The target is an HPr family phosphocarrier from Bacillota: MIVRELEVLNELGFHSRVACRITRSAGEFQSSVHVKKNGQSFDLKNVTGVMMANAKHGDVVTVEIEGPDEEAAAAAMEKLFAEKFGER

The starting binder is a 119-residue nanobody: EVQLVESGGGLVQPGGSLRLSCAASGRITSSYIFGWFRQAPGQEREFVALIYLRDGSTDYSDSAKGRFTISRDNAKNTVYLQMNSLKPEDTGVYFCAALDTEDPDASYWGQGTQVTVSS

In silico complex, binder last:
Amino acid sequence: MIVRELEVLNELGFHSRVACRITRSAGEFQSSVHVKKNGQSFDLKNVTGVMMANAKHGDVVTVEIEGPDEEAAAAAMEKLFAEKFGER
Amino acid sequence: EVQLVESGGGLVQPGGSLRLSCAASGRITSSYIFGWFRQAPGQEREFVALIYLRDGSTDYSDSAKGRFTISRDNAKNTVYLQMNSLKPEDTGVYFCAALDTEDPDASYWGQGTQVTVSS
């Protein structure tokens, strides 16, 4: 299991387009990918789950990655967050 | 299977109030989270409010804080959004969503209800 603290850097946070991008990226990997928020785990492969996590600009979320390709999945999540999901 | 039906939308003047209802059919357990999202024409669907059924805790978007209240009636399997001090920028289609935190395949959306704030 890999655990990362990732900051939400895009201005609009986890809206529907970001949720689709996160889900598409996470779905490329066999490893499970979850965000922990408010004592609850949200599956980043589920668009509804990503939107319900409702992370906002400036939030730091805990991302937990576990599986056979967890190193690649963690690197992909780090890059995706750092790139602001391709938006402002 | 869970089905969500929103109601209570309409046309209202700035400063007015509306109460939206999300009637859920099917088996709803305490592991569910319910949320309200909204989408204006040409915009992304965005978070408004959510409620955790397990403990009744809530969260709100910055734009909703202080004006909107999410609540539930467990006897009727209904979640509400009380919207006060409405502004033109609150105009959009409001969607109810439900997610079972213990079953990743159990996520649902309603069809939406239109809210229009205009003088």

Every structure and outcome here comes from computation, with nothing measured at the bench. Numbering runs sequentially along each chain rather than following an antibody scheme.

The target site has a hydrophobic patch of F42, M51 and M52, bordered by polar residues including Q40, N46, T48 and N54. The nanobody covers the patch with I33 in CDR1, L50 in CDR2, L99 in CDR3 and framework residues such as F37 and W109. Binder E44 and D59 form salt bridges with target R17 and K56, respectively. Each variant is built on, and compared with, the best design so far, called the template.

## Variant 1: D59Q and L99K

With D59Q in CDR2 and L99K in CDR3, the variant underperforms the starting design badly in silico. D59 hydrogen-bonds to target N54 and pairs with K56, while L99 lies against target F42 and M52. The variant has no reliable pose. Removing a salt bridge or burying a charge could each explain this.

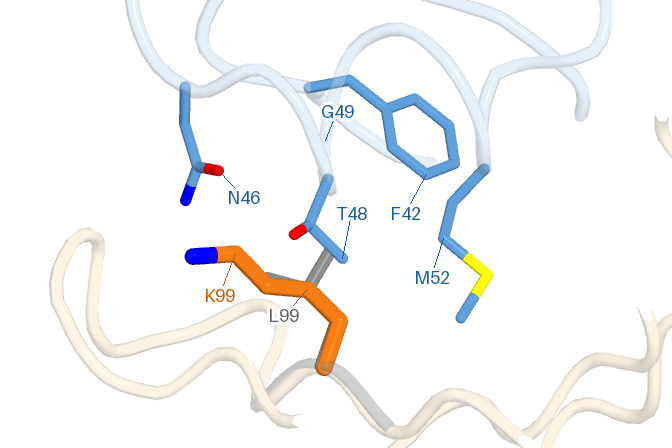
L99K is laid onto the template's pose near target F42, T48 and M52, with the old side chain gray, the new one orange and target residues blue. The close-ups each come from a single predicted structure, whose polar contacts are dashed; the description keeps to bonds found in a majority of the models.

## Variant 2: T101E

The CDR3 change T101E underperforms by a wide margin in silico. Threonine rests against target Q40, and with glutamate the complex cannot be placed confidently. A longer, charged side chain may be hard to accommodate at this edge.

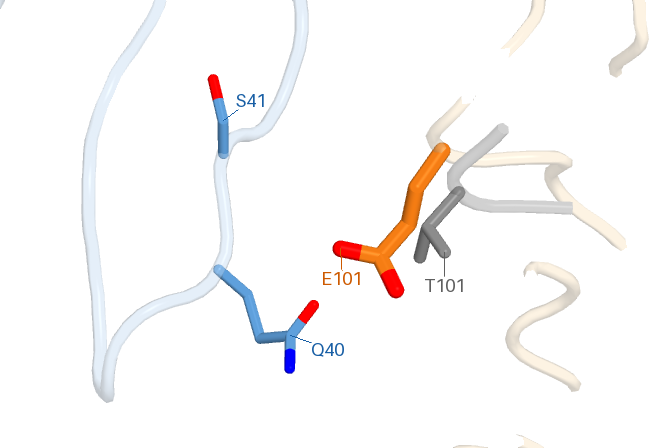
T101E is shown beside target Q40 and S41.

## Variant 3: L50F

L50F, in CDR2, heavily underperforms in silico. Leucine contacts target M52, and phenylalanine yields no dependable pose. Aromatic rings often pair well with methionine, so hydrophobic character alone is apparently not enough here.

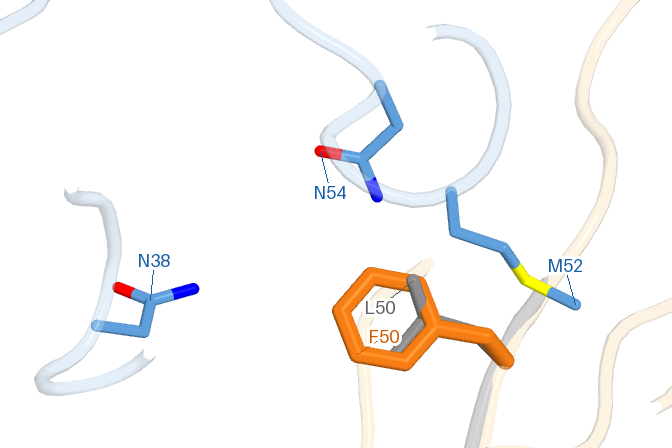
L50F is overlaid on the template's pose near target N38, M52 and N54.

## Variant 4: F34S, A97L and L99F

Combining F34S in CDR1 with A97L and L99F in CDR3 gives a variant that greatly underperforms in silico. F34 and A97 only graze target M52, whereas L99 sits against it and F42. With no trustworthy pose, crowding by the larger CDR3 residues is one guess, and loss of F34's support for the nanobody fold is another.

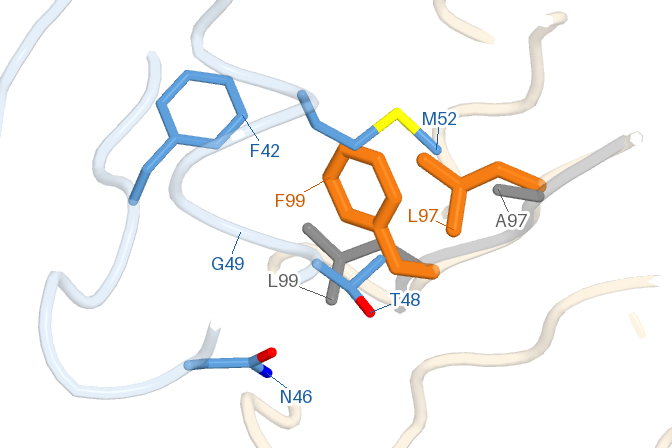
L99F and A97L are laid onto the template's pose by target F42, T48 and M52.

## Variant 5: Y52T, A106K and S107D

Y52T in CDR2, together with A106K and S107D in CDR3, outperforms the template in silico. Binder T52 keeps tyrosine's contact with target Q40, and position 106 makes no lasting contact before or after. D107 still rests on target T48 and adds a hydrogen bond to it, a natural role for a carboxylate.

Elsewhere, binder D62 gains a salt bridge to target K56, the Y60 backbone bonds to target N54, and P104 meets target D43. Binder E44 loses its packing with target H15, and the R45 backbone its bonds to target S16. No single change can be credited, and all three enter the template.

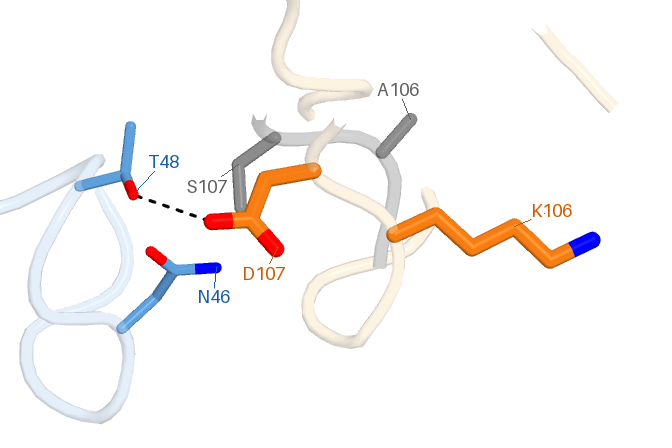
S107D and A106K are shown with target N46 and T48.

## Variant 6: L50A

In silico, L50A severely underperforms the new template. Leucine now spans target F42 and M52, and trimming it to a methyl group probably leaves a gap over them, although no credible pose is available to confirm this.

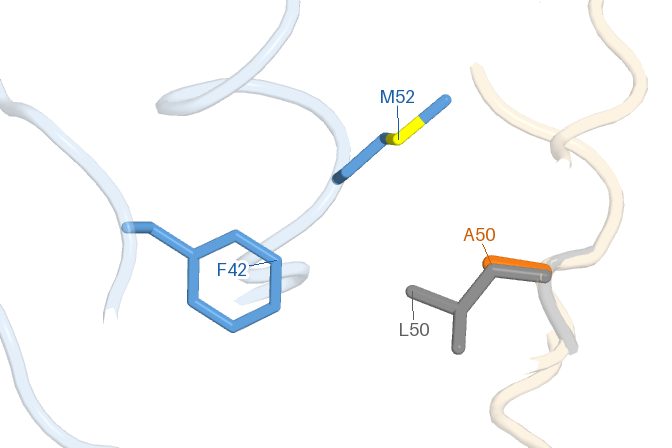
L50A is overlaid on the template's pose beside target F42 and M52.

## Variant 7: T101I

T101I underperforms in silico. Threonine only brushes target S41 in this template, and isoleucine brushes Q40 and S41. Such faint contacts explain little, though a small hydroxyl-bearing residue may suit this polar edge better than a hydrocarbon.

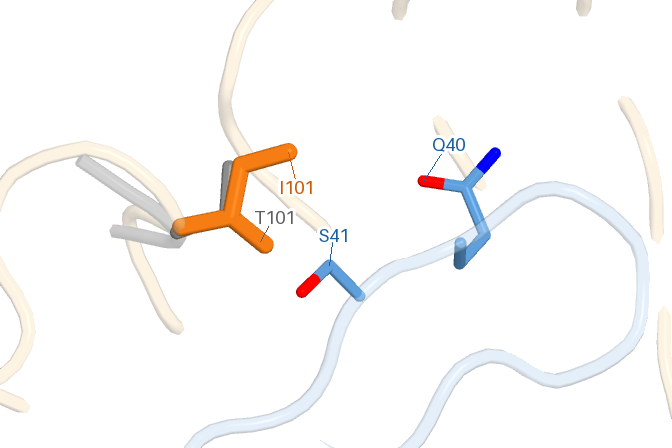
T101I appears next to target Q40 and S41.

## Variant 8: A97M and T101H

The CDR3 pair A97M and T101H underperforms sharply in silico. The original residues lie just within reach of target M52 and S41, respectively, and the variant's placement is uncertain. Both changes add bulk, and either could be responsible.

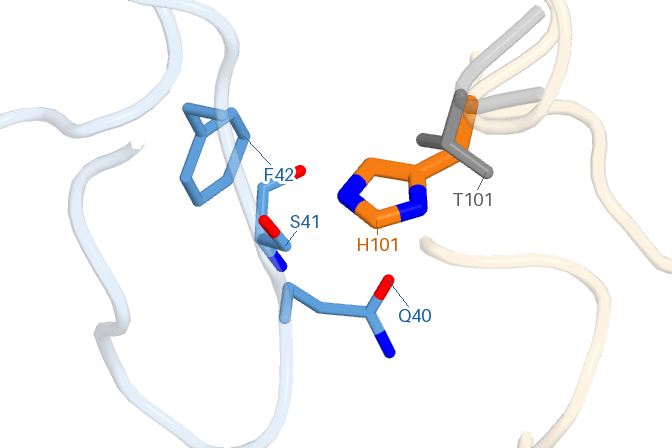
T101H is laid onto the template's pose near target Q40, S41 and F42.

## Variant 9: L50H

With L50H, the design underperforms by a large margin in silico. No reliable pose shows what replaces leucine's packing against target F42 and M52. Histidine's polar ring is plausibly a poor partner for those nonpolar side chains.

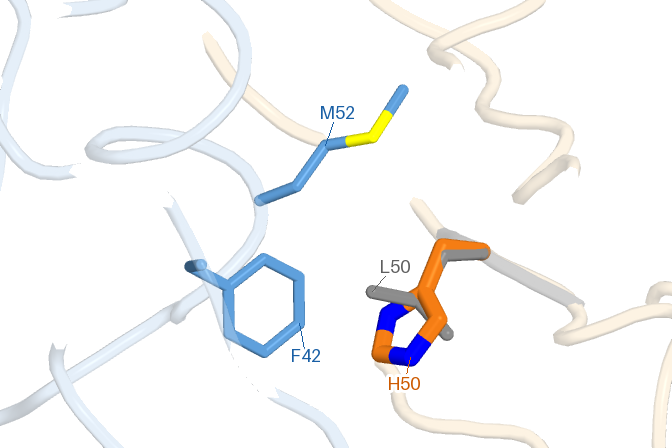
L50H is superimposed on the template's pose with target F42 and M52.

## Variant 10: L99I

L99I roughly matches the template in silico and is not kept. Leucine contacts target M52 here, while isoleucine reaches both M52 and T48. The position seems to tolerate different branching at the same size and hydrophobicity, though the added contact brings no clear gain.

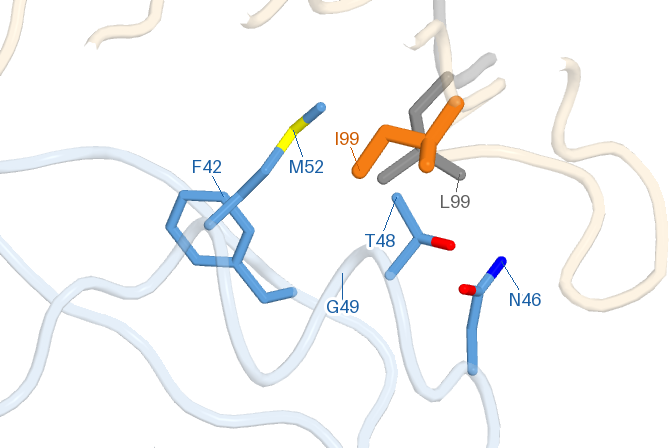
L99I is shown among target F42, T48 and M52.

## Variant 11: G35L and A97I

G35L in CDR1 plus A97I in CDR3 greatly underperforms in silico. Glycine and alanine each skim target M52, and their replacements give no convincing complex. Enlarging both may overfill the space around that methionine.

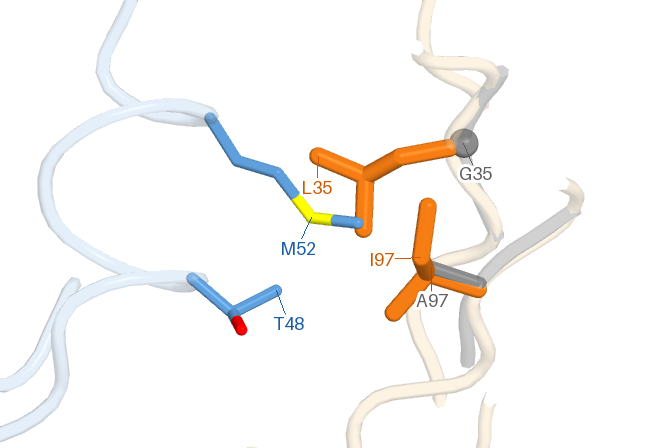
G35L and A97I are laid onto the template's pose near target T48 and M52.

## Variant 12: I33V and L99F

A variant carrying I33V in CDR1 and L99F in CDR3 underperforms badly in silico. I33 covers target F42 and M52, and L99 also meets M52, but the new contacts cannot be assigned. Both variants containing L99F fare poorly, which casts suspicion on the ring without isolating it.

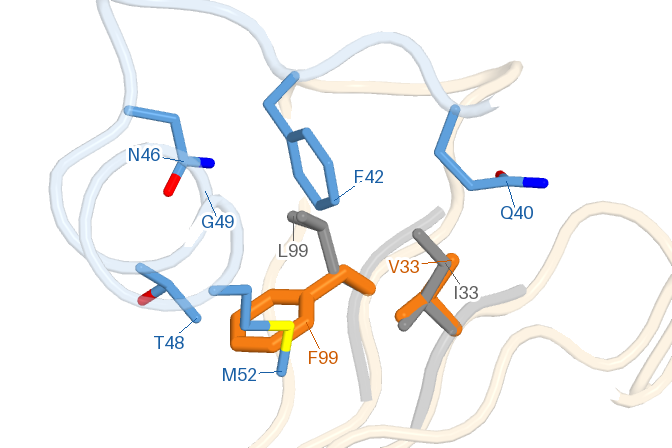
L99F and I33V are overlaid on the template's pose by target Q40, F42, T48 and M52.

## Variant 13: L50Y

L50Y outperforms in silico and joins the template. Tyrosine keeps leucine's contacts with target F42 and M52 and extends to Q40. Its ring can cover the hydrophobic patch while its hydroxyl reaches the polar border, and later models of the template show a hydrogen bond to target N38. That hydroxyl may explain the contrast with phenylalanine, although L50F was tested on an earlier template.

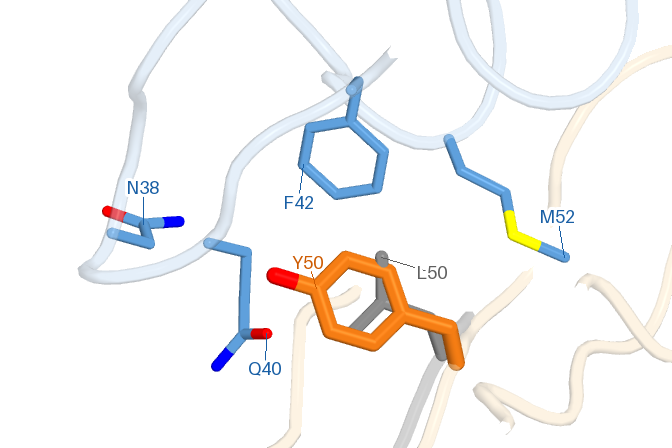
L50Y is shown with target N38, Q40, F42 and M52.

## Variant 14: G35P, P104R and D107N

Together, G35P in CDR1 and P104R and D107N in CDR3 heavily underperform in silico. G35 grazes target M52, P104 lies on target D43 with its backbone bonded to N46, and D107 bonds to target T48. The variant has no dependable pose. Proline might distort the backbone at 35, or the more positive CDR3 might sit differently.

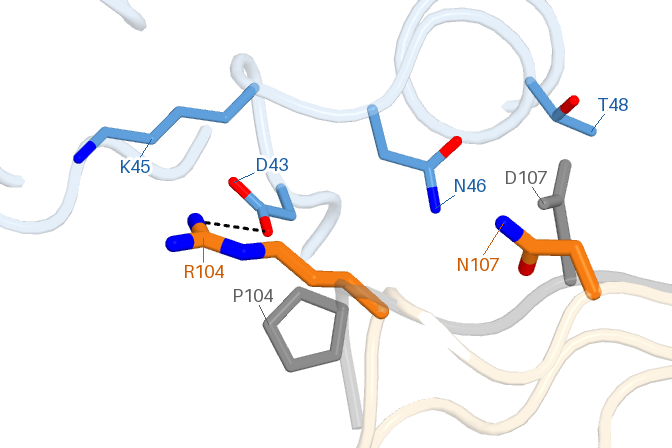
P104R and D107N appear with target D43, K45, N46 and T48.

## Variant 15: Y50R and A97S

Pairing Y50R with A97S makes the design underperform severely in silico. Arginine still lies across target F42 and M52 and bonds to the M52 backbone, but loses Q40. Serine only skims target T48 and M52.

Binder T52 also loses target Q40, and F37 loses target T48, while E44 and R45 rearrange their contacts along target H15 to R17. The new hydrogen bonds may not repay the cost of bringing a charge and a hydroxyl against the hydrophobic patch.

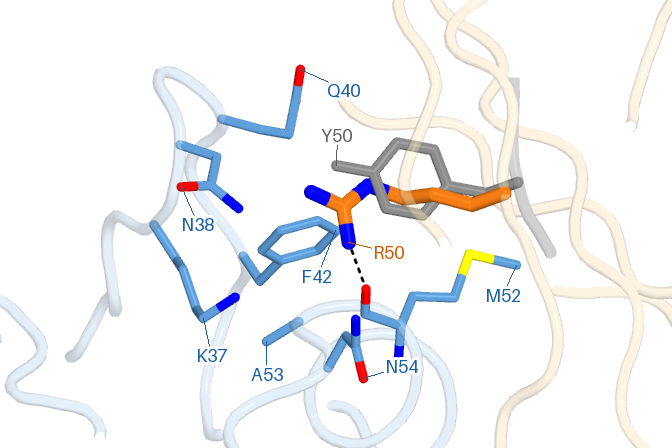
Y50R is shown near target N38, Q40, F42 and M52.

## Variant 16: A97V and P104S

The CDR3 changes A97V and P104S outperform the template in silico, and both are carried forward. Valine turns alanine's glancing contact with target M52 into real packing. Serine gives up proline's packing with target D43 and its backbone bond to N46.

Binder L99 regains target F42 and D59 settles against target N54, while E44 loses its hydrogen bond to target S16. A snugger fit around M52 is a plausible cause of the gain, but neither change is tested alone.

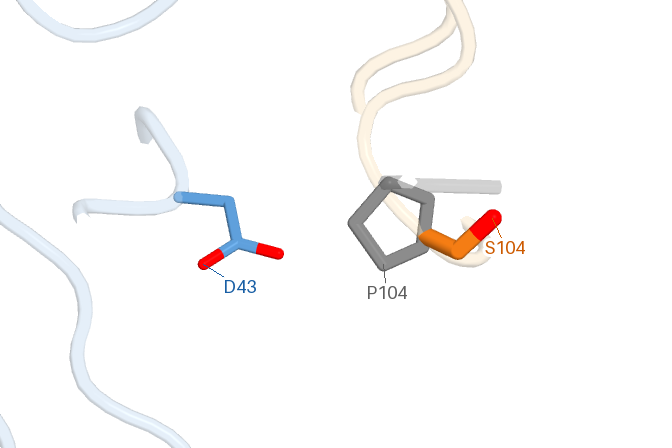
P104S is shown beside target D43.

## Variant 17: V97Y, L99I and D107V

With V97Y, L99I and D107V, all in CDR3, the variant greatly underperforms in silico. V97 and L99 press on target M52, and D107 now hydrogen-bonds to target N46 and T48. No reliable pose emerges. Since L99I was tolerated earlier, the likelier causes are tyrosine's bulk at 97 and the loss of a hydrogen-bonding side chain at 107.

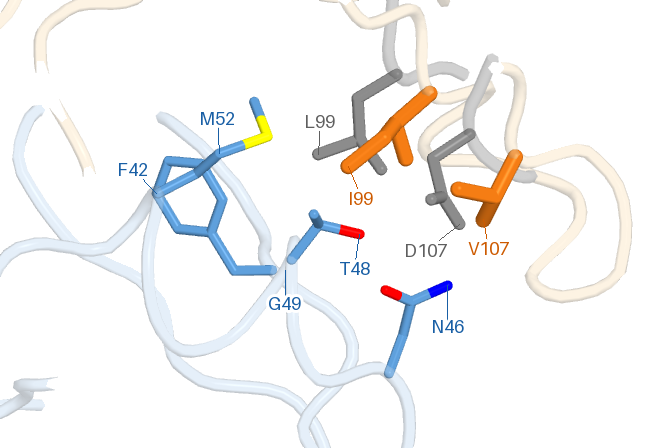
L99I and D107V appear with target F42, N46, T48 and M52.

## Variant 18: Y50W, D59T and D105N

Y50W and D59T in CDR2, with D105N in CDR3, underperform in silico. Tryptophan keeps tyrosine's packing and bonds to the target M52 backbone, but lies against target N38 instead of hydrogen-bonding to it. T59 still touches target N54, while its hydrogen bond moves to N38, and the binder T58 backbone loses its own bond to N38.

Unlike the aspartate it replaces, N105 engages target D43 and N46. The added contacts do not explain the decline, which may reflect the rearranged bonding around N38 and N54.

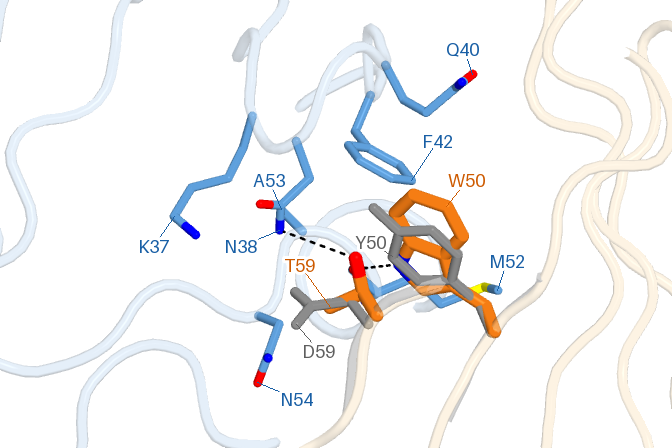
Y50W and D59T are shown with target N38, Q40, F42, M52 and N54.

## What the target favors

The best design is variant 16, which carries L50Y, Y52T, A97V, P104S, A106K and S107D. It far outperforms the starting design in silico, and its interface is predicted with confidence.

Its sequence is: EVQLVESGGGLVQPGGSLRLSCAASGRITSSYIFGWFRQAPGQEREFVAYITLRDGSTDYSDSAKGRFTISRDNAKNTVYLQMNSLKPEDTGVYFCVALDTEDSDKDYWGQGTQVTVSS

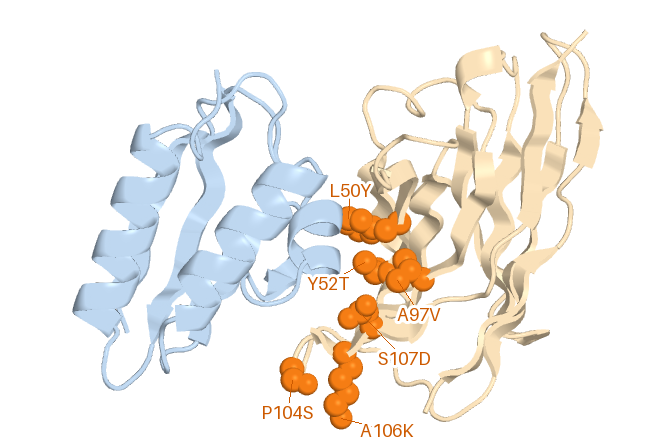
The final complex has the target in pale blue and the binder in pale orange, with side chains that differ from the start as orange spheres.

The predictions favor a closely fitted hydrophobic surface around target M52, built from binder I33, F37, F47, Y50, V97 and L99, with I33, Y50 and L99 also covering target F42. Tyrosine at 50 is the only change shown to help on its own, apparently by joining ring packing to a polar tip. Position 99 accepts leucine or isoleucine, and valine fits at 97.

Around that center, the models favor polar partners: binder D107 for target N46 and T48, D59 and the Y60 backbone for target N54, and Y50 and the T58 backbone for target N38. The binder's acidic E44 and D62 meet target R17 and K56. Threonine remains the best residue tried at 101.

The predictions argue against alanine, histidine or phenylalanine at binder position 50, and glutamate or isoleucine at 101. Less firmly, because the evidence comes from combined changes, they disfavor positive charges on the hydrophobic patch, replacing G35 or D107, phenylalanine at 99 and residues larger than valine at 97.